# Reading a Minibinder Interface on FAM136A

A phenylalanine on a late helix of the target, flanked by methionines and glutamines, marks the binding site studied here. The target is the dinoflagellate (Dinophyceae) protein FAM136A, possibly a single domain of it, and the binder is a 75-residue minibinder. Every complex here is a model, and every binding outcome is a prediction drawn from those models.

Target sequence: MEEEARKFTEKFEQLQSRITKCVLPVEKKMAQCTLDCYKDMSDDKVVHRCAESCQQGYQQISKKIQNELQSLQSSVQSCQQSVIQRLSPKMEEARGNTSAMNAVQTEFEEGARRCLKEAEPQLPQLEARIKKILSQA

Starting binder: SRREERRRRIDELRAKADAFEATQDKMLELLDQMLESSEDDEELSKFIRFFKRFVLIFIPFNINMLSFQISFLVL

Predicted structure:
Amino acid sequence: MEEEARKFTEKFEQLQSRITKCVLPVEKKMAQCTLDCYKDMSDDKVVHRCAESCQQGYQQISKKIQNELQSLQSSVQSCQQSVIQRLSPKMEEARGNTSAMNAVQTEFEEGARRCLKEAEPQLPQLEARIKKILSQA
Amino acid sequence: SRREERRRRIDELRAKADAFEATQDKMLELLDQMLESSEDDEELSKFIRFFKRFVLIFIPFNINMLSFQISFLVL
């Protein structure tokens, strides 16, 4: 189970790298938006309010991306909690019985592997949803 | 107020991370209590140590997730 968890974390790190690169055009657009605010510098309050508006657009995109990341995080945490809740009574019932304890251990390993197997297809789905958010920026 | 809004969002993310970590810490404390009450039962002790590993295997992912979420706020 540890090897599968490490591999999942590595896949998530690779996803992070790809998304970071996809954010660069949005960062460029925000920088250009801000730069355009300085085309007329006759009123400093107007310039600063204009620059604030540019940054608010980025903040909305950032919030949408955070919501998507939190959805994956919640899915993984919920799966882990579900395995614990299902198997905790079986652990109590297995006390003093070596064969039953070994069976409960196997069930936890299978539960962990199922959580990771269910999380893996969520990575490309998450990436697609984040890329859509970025394309609509 | 741009700095205040960004700081508020970072604080919200840290609060979520802290809540998750607190839940994990409570679970690990319960397991340690169970291990102490099972010290005369070698098979139960081995299982409880195994169950701690099950709880802990997702911590690297959660750390990476928090770091990634914060990276969007420091831009």

The starting binder lays its second helix along the target, with further contacts from its first. Each candidate makes substitutions in the parent sequence, meaning the best binder so far.

## 1. Position 55

Problem: Is valine 55 to tyrosine a gain or a loss for predicted binding?

Solution: A predicted gain, and it is carried forward. Binder Val55 makes a backbone hydrogen bond to target Gln80, which the tyrosine only grazes, so local contacts do not explain the result. New contacts elsewhere may help, including a hydrogen bond from binder Gln69 to target Gln66.

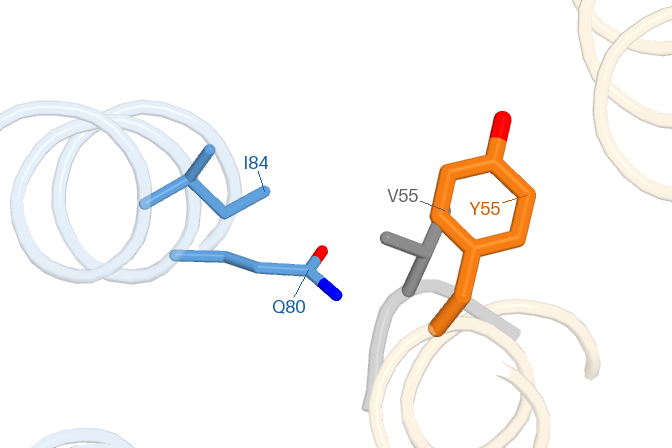
Valine 55 to tyrosine near target Gln80 and Ile84, with the old side chain gray, the new one orange and target residues blue. Each close-up shows one of several predicted models, with close polar atoms joined by dashes; only those that persist from model to model count as bonds in the text.

## 2. Positions 51 and 69

Problem: Which is predicted to bind more tightly, the parent sequence or a candidate with phenylalanine 51 to leucine and glutamine 69 to tyrosine?

Solution: The parent is predicted to, by far; the candidate has no reliable placement. Binder Phe51 rests against target Phe108, while binder Gln69 hydrogen-bonds to target Gln66 and Gln73. Losing either the ring contact or the polar pairing could be responsible.

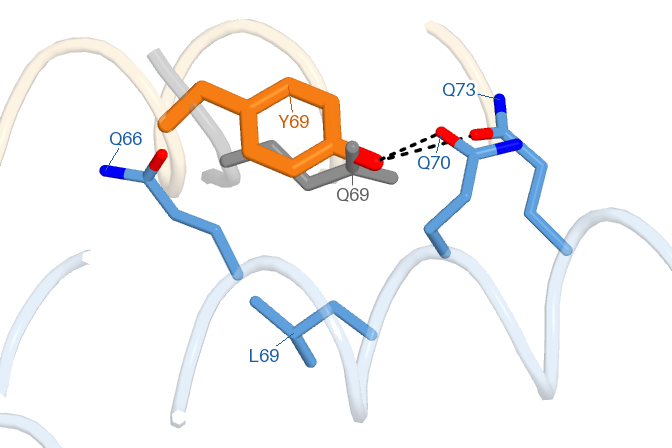
Glutamine 69 to tyrosine beside target Gln66, Leu69, Gln70 and Gln73.

## 3. Position 16

Problem: Is lysine 16 to proline expected to make the binder stick better?

Solution: No, predicted binding is much worse, with no dependable pose. Binder Lys16 only brushes target Gln70, so the likelier cause is structural: proline lacks the backbone hydrogen that a helix needs and may distort the binder's first helix.

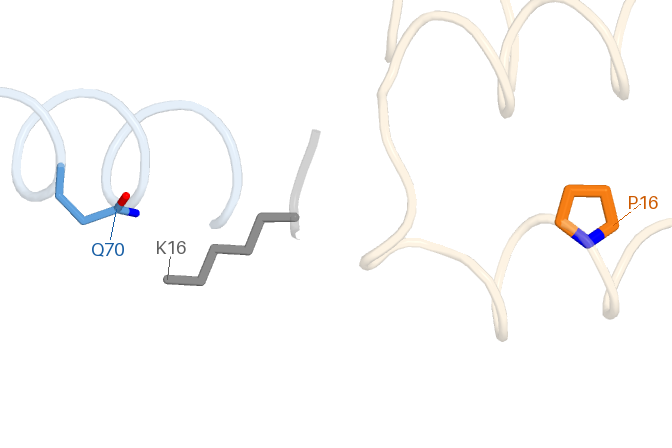
Lysine 16 to proline near target Gln70, with the designs superimposed.

## 4. Positions 46, 54, 57 and 66

Problem: Do lysine 46 to methionine, phenylalanine 54 to valine, isoleucine 57 to leucine and leucine 66 to asparagine bring a gain or a loss?

Solution: A large predicted loss, leaving the pose uncertain. Binder Phe54 nestles among target Met1, Gln80, Val83, Ile84, Phe108 and Ala112, a pocket that valine is probably too small to fill. The other substitutions alter lighter contacts but may contribute.

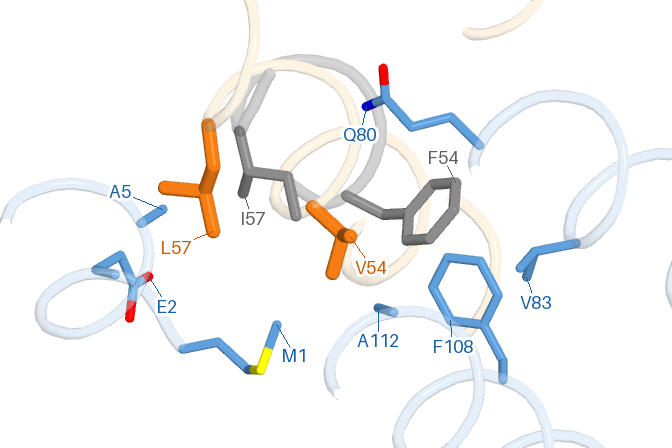
Phenylalanine 54 to valine and isoleucine 57 to leucine near target Met1, Glu2, Val83 and Phe108.

## 5. Positions 9, 55, 58 and 64

Problem: Which is expected to bind more tightly, the parent or a candidate with arginine 9 to tyrosine, tyrosine 55 to serine, phenylalanine 58 to methionine and asparagine 64 to threonine?

Solution: The parent, by a wide predicted margin; the candidate cannot be placed with confidence. Binder Phe58 sits against target Val76, Gln80, Cys115 and Leu116. Binder Arg9 hydrogen-bonds to target Gln66 and Asn67, and binder Asn64 to target Glu13. With all these disturbed, no single cause emerges.

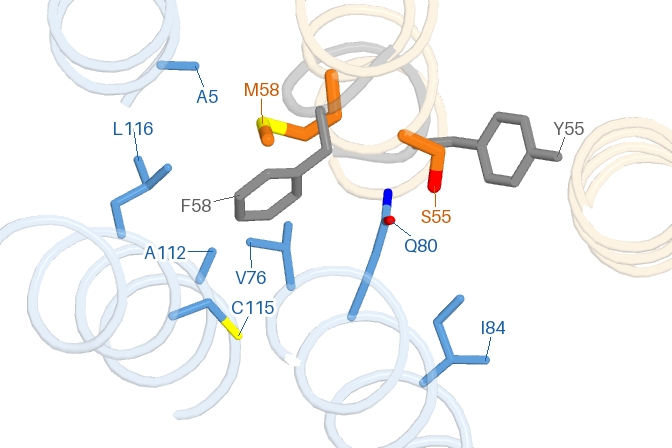
Phenylalanine 58 to methionine and tyrosine 55 to serine near target Val76, Gln80, Cys115 and Leu116.

## 6. Positions 54 and 61

Problem: Do phenylalanine 54 to methionine and phenylalanine 61 to leucine improve predicted binding?

Solution: No, modelled binding falls sharply and no clear pose remains. Binder Phe61 occupies its own patch, formed by target Phe8, Phe12, Leu72 and Val76. Both replacements stay hydrophobic, suggesting that at least one position needs the breadth of a ring.

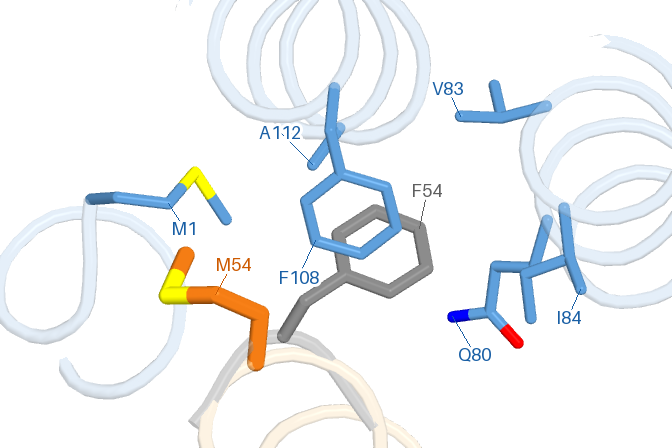
Phenylalanine 54 to methionine among target Met1, Val83, Ile84 and Phe108.

## 7. Position 43

Problem: Is glutamate 43 to tyrosine a gain or a loss?

Solution: A large predicted loss, without a trustworthy pose. Binder Glu43 hydrogen-bonds to the backbone of target Thr98 and touches target Met101. A bulky ring may fit poorly here, though the contacts do not explain so severe a drop.

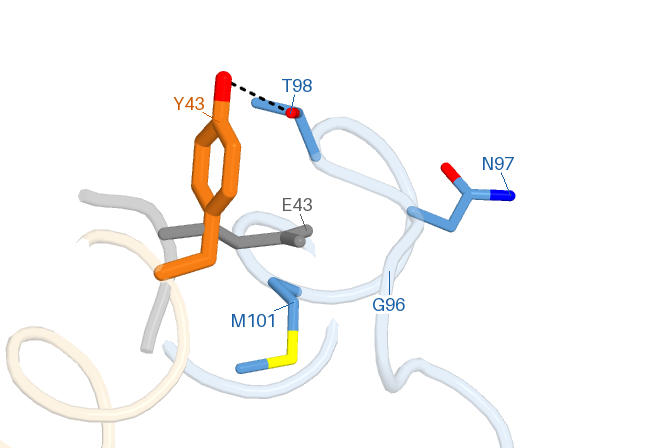
Glutamate 43 to tyrosine near target Thr98 and Met101.

## 8. Positions 53, 54, 58 and 73

Problem: Which is predicted to bind more tightly, the parent or a candidate with arginine 53 to asparagine, phenylalanine 54 to serine, phenylalanine 58 to isoleucine and leucine 73 to asparagine?

Solution: The parent is expected to. The candidate adopts another pose, with binder Ile58 against target Phe8 and the other new residues making no lasting contact. The Phe54 packing is gone, as is the salt bridge from binder Arg53 to target Glu2; both plausibly help hold the helix in place.

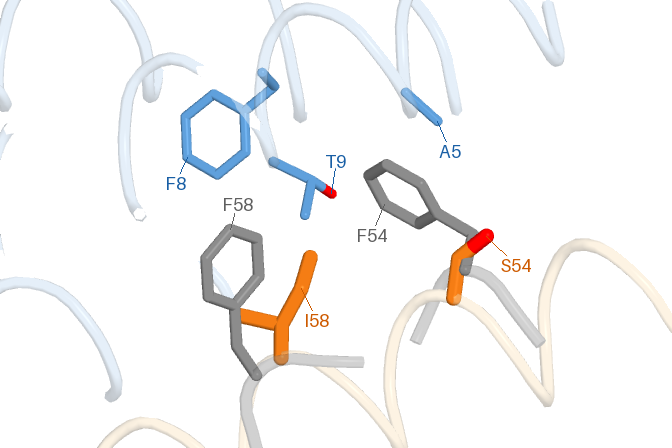
Phenylalanine 58 to isoleucine and phenylalanine 54 to serine, superimposed near target Ala5, Phe8 and Thr9.

## 9. Position 54

Problem: Is phenylalanine 54 to glutamine expected to make the binder stick better?

Solution: No, predicted binding is far worse, and the pose is unresolved. This candidate isolates position 54. A polar amide probably cannot replace a ring in the largely nonpolar pocket around target Val83, Ile84 and Phe108.

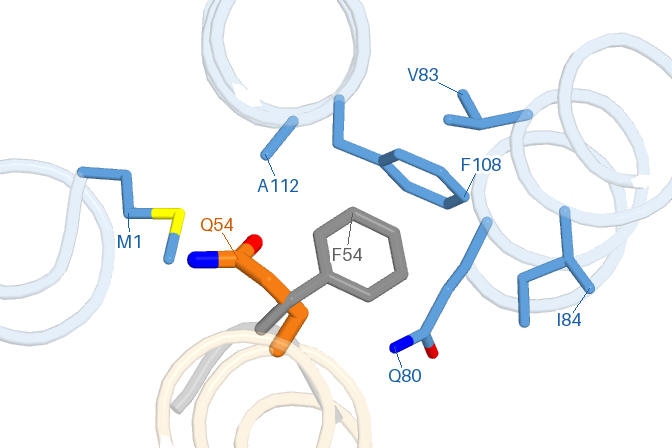
Phenylalanine 54 to glutamine among target Met1, Val83, Ile84 and Phe108, with the designs superimposed.

## 10. Positions 57 and 68

Problem: Do isoleucine 57 to valine and phenylalanine 68 to serine bring a gain or a loss?

Solution: A predicted loss, in a different pose. Binder Ile57 meets target Met1 and Glu2, whereas the valine just skims target Thr9. Binder Phe68 covers target Gln16, Ile19 and Leu69, whereas the serine finds no steady partner. Reduced nonpolar contact is a plausible cause.

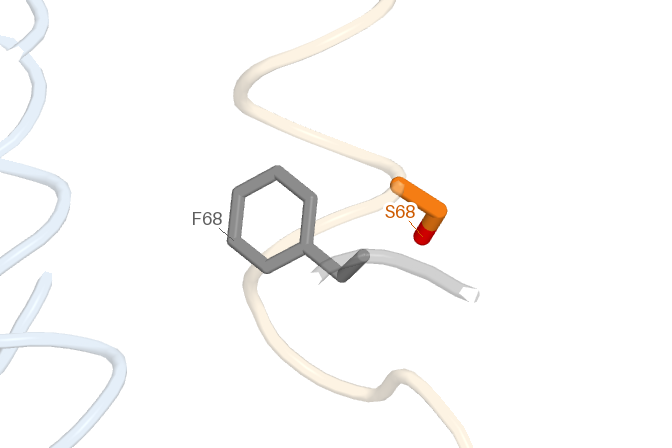
Phenylalanine 68 to serine with the designs superimposed and no target residue near enough to draw.

## 11. Positions 9, 43, 57 and 61

Problem: Which is expected to bind more tightly, the parent or a candidate with arginine 9 to tyrosine, glutamate 43 to glutamine, isoleucine 57 to leucine and phenylalanine 61 to leucine?

Solution: The parent is predicted to, by far. The pose shifts, and binder Leu61 keeps only target Phe12 from the old patch. The hydrogen bonds of binder positions 9 and 43 vanish, and binder Leu57 moves to target Thr9. Fresh packing on target Ile84 apparently does not compensate.

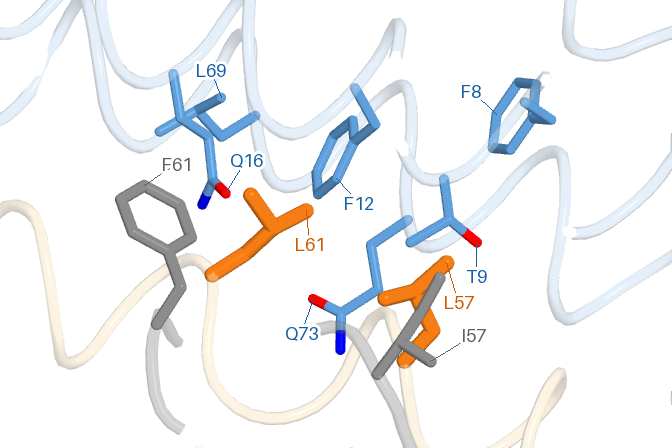
Phenylalanine 61 to leucine and isoleucine 57 to leucine, superimposed near target Phe8, Thr9 and Phe12.

## 12. Positions 54 and 69

Problem: Do phenylalanine 54 to leucine and glutamine 69 to valine improve predicted binding?

Solution: No, computed binding is much worse, with no convincing placement. Leucine may underfill the pocket beside target Phe108, and valine's side chain cannot hydrogen-bond to target Gln66 or Gln73. The two effects cannot be separated.

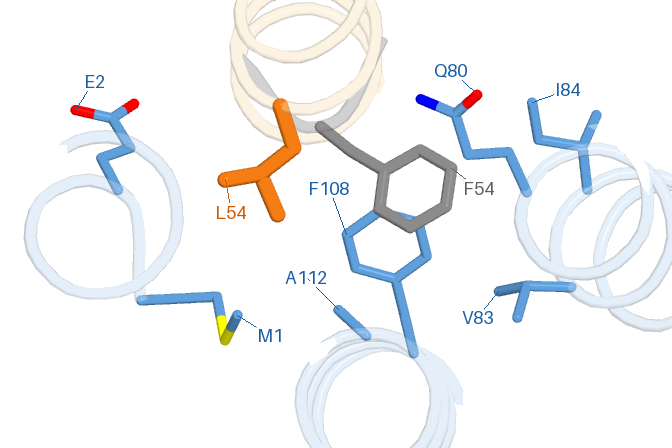
Phenylalanine 54 to leucine among target Met1, Val83, Ile84 and Phe108.

## 13. Position 2

Problem: Is arginine 2 to histidine a gain or a loss?

Solution: A predicted gain, and this candidate becomes the parent sequence. Both side chains lie against target Gln56, and elsewhere binder Leu73 loses its contact with target Gln66. The contacts offer no clear reason for the improvement.

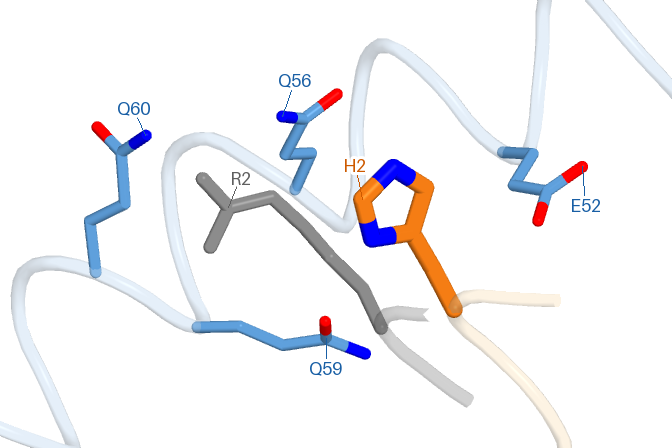
Arginine 2 to histidine near target Glu52, Gln56 and Gln59.

## 14. Positions 43, 57, 62 and 73

Problem: Which is predicted to bind more tightly, the parent or a candidate with glutamate 43 to lysine, isoleucine 57 to threonine, asparagine 62 to arginine and leucine 73 to alanine?

Solution: The parent, by a large predicted margin. The candidate sits differently, with binder Lys43 on target Gln105 and binder Arg62 on target Gln70. Hydrogen bonds from those positions to target Thr98, Gln73 and Gln77 disappear, and binder Thr57 lacks steady contact. Any of these changes could matter.

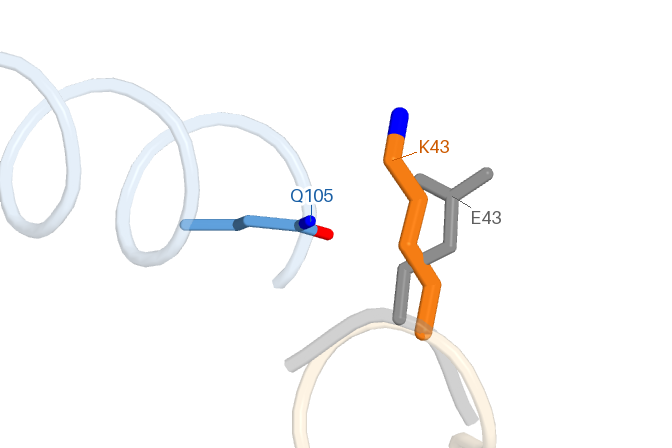
Glutamate 43 to lysine near target Gln105, with the designs superimposed.

## 15. Positions 43, 53, 61 and 75

Problem: Are glutamate 43 to asparagine, arginine 53 to valine, phenylalanine 61 to leucine and leucine 75 to alanine expected to make the binder stick better?

Solution: No, predicted binding drops steeply, and the pose is doubtful. Valine cannot form the salt bridge to target Glu2, and alanine offers less surface to target Tyr58. Leucine at binder position 61 again accompanies a loss, though never as the sole substitution.

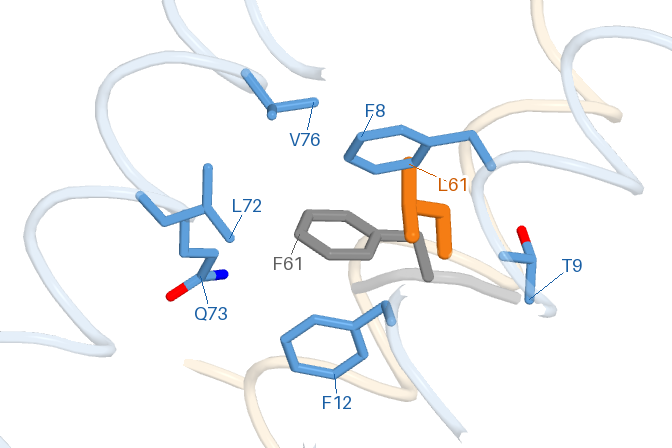
Phenylalanine 61 to leucine among target Phe8, Phe12, Leu72 and Val76.

## 16. Positions 43, 58, 69 and 72

Problem: Do glutamate 43 to glutamine, phenylalanine 58 to leucine, glutamine 69 to phenylalanine and phenylalanine 72 to leucine bring a gain or a loss?

Solution: A large predicted loss, with no settled pose. Binder Phe72 lies on target Ile19, Val23, Ile65 and Leu69. Shrinking it and binder Phe58 may loosen the nonpolar packing, while a ring at binder position 69 forfeits the hydrogen bond to target Gln73.

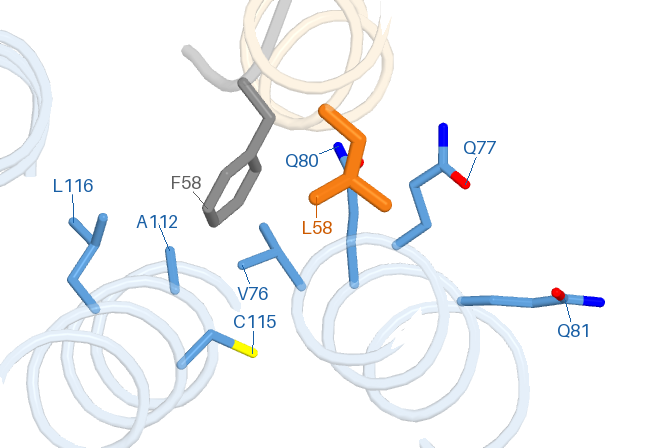
Phenylalanine 58 to leucine near target Val76, Gln80 and Leu116, with the designs superimposed.

## 17. Positions 62 and 64

Problem: Which is expected to bind more tightly, the parent or a candidate with asparagine 62 to glutamine and asparagine 64 to lysine?

Solution: The candidate is predicted to, and both substitutions are kept. Binder Lys64 replaces a hydrogen bond to target Glu13 with a salt bridge, while lying along target Thr9 and Phe12. Binder Gln62 retains the bond to target Gln73 but loses target Gln77. The charge pairing is an appealing explanation, although it is not tested alone.

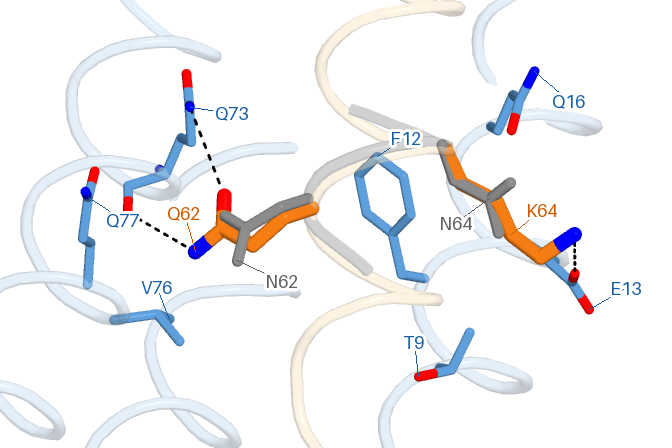
Asparagine 64 to lysine and asparagine 62 to glutamine near target Phe12, Glu13, Gln73 and Gln77.

## 18. Position 65

Problem: Does methionine 65 to phenylalanine improve predicted binding?

Solution: No, modelled binding is worse. Binder Met65 reaches target Phe12, Leu69, Leu72 and Gln73; the ring gives up Phe12 and Leu72 and meets Gln70 instead. Binder Gln69 also loses its hydrogen bonds, although others form elsewhere. A flexible chain seems to fit this recess better than a rigid ring.

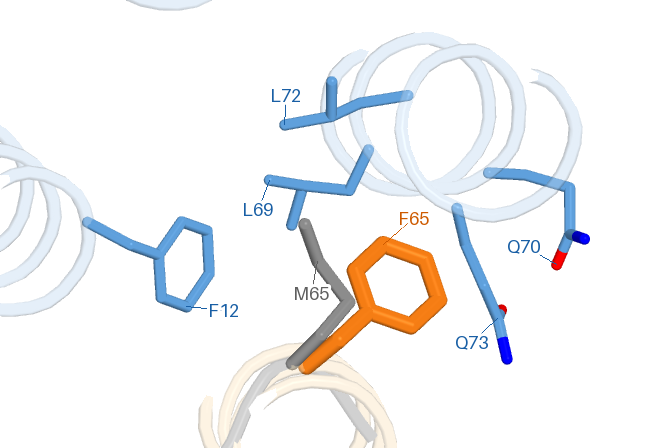
Methionine 65 to phenylalanine near target Phe12, Leu69, Gln70 and Leu72.

## 19. Positions 1, 6, 43 and 66

Problem: Do serine 1 to asparagine, arginine 6 to phenylalanine, glutamate 43 to proline and leucine 66 to phenylalanine bring a gain or a loss?

Solution: A predicted gain, and all are retained. Binder Phe6 and Phe66 keep their predecessors' contacts with target Gln59 and Gln73, perhaps with broader surfaces, while binder Asn1 has no regular partner. Binder Pro43 trades hydrogen bonds to target Thr98 for packing on target Met101, so those bonds appear dispensable. It sits near the start of its helix, where proline is often tolerated. No single substitution can take the credit.

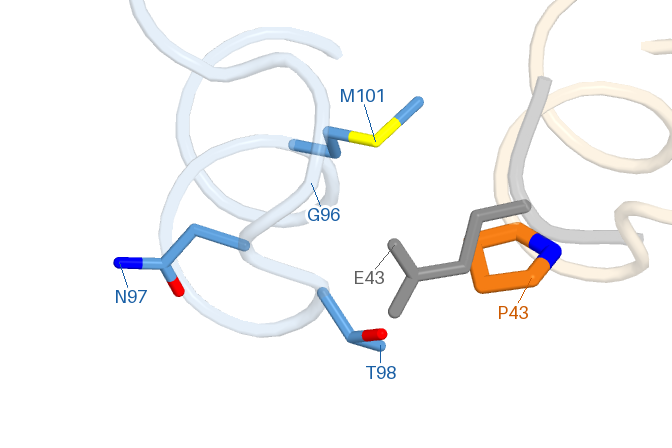
Glutamate 43 to proline near target Thr98 and Met101.

## What the target favors

Candidate 19 is the best overall, combining the substitutions of candidates 1, 13, 17 and 19. Its modelled interface is confident, and its predicted binding is far better than that of the starting binder.

Final binder: NHREEFRRRIDELRAKADAFEATQDKMLELLDQMLESSEDDEPLSKFIRFFKRFYLIFIPFQIKMFSFQISFLVL

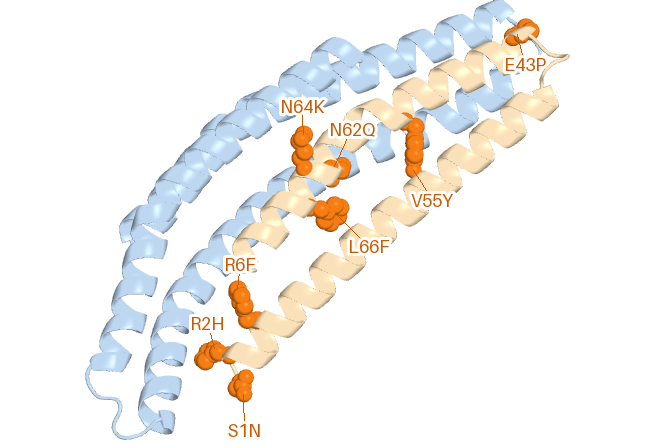
The final complex, with the target pale blue, the binder pale orange and side chains that differ from the start as orange spheres.

The predictions favor a row of aromatic side chains along the binder's second helix. Binder Phe47, Phe50, Phe51 and Phe54 gather around target Phe108, with the strongest evidence for Phe54. Binder Phe58, Phe61, Phe68 and Phe72 continue along the nonpolar surface, though their replacements are tested only in combination. Binder position 65 does better with flexible methionine than with phenylalanine.

Beside that row, the favored designs match the target's polar groups: binder Arg53 with target Glu2, binder Lys64 with target Glu13, and binder Arg9, Gln62 and Gln69 with target amides. Predicted gains come from the margins of the interface. The models argue against smaller or polar replacements for the central rings, tyrosine at binder position 43, and proline in the middle of the binder's first helix.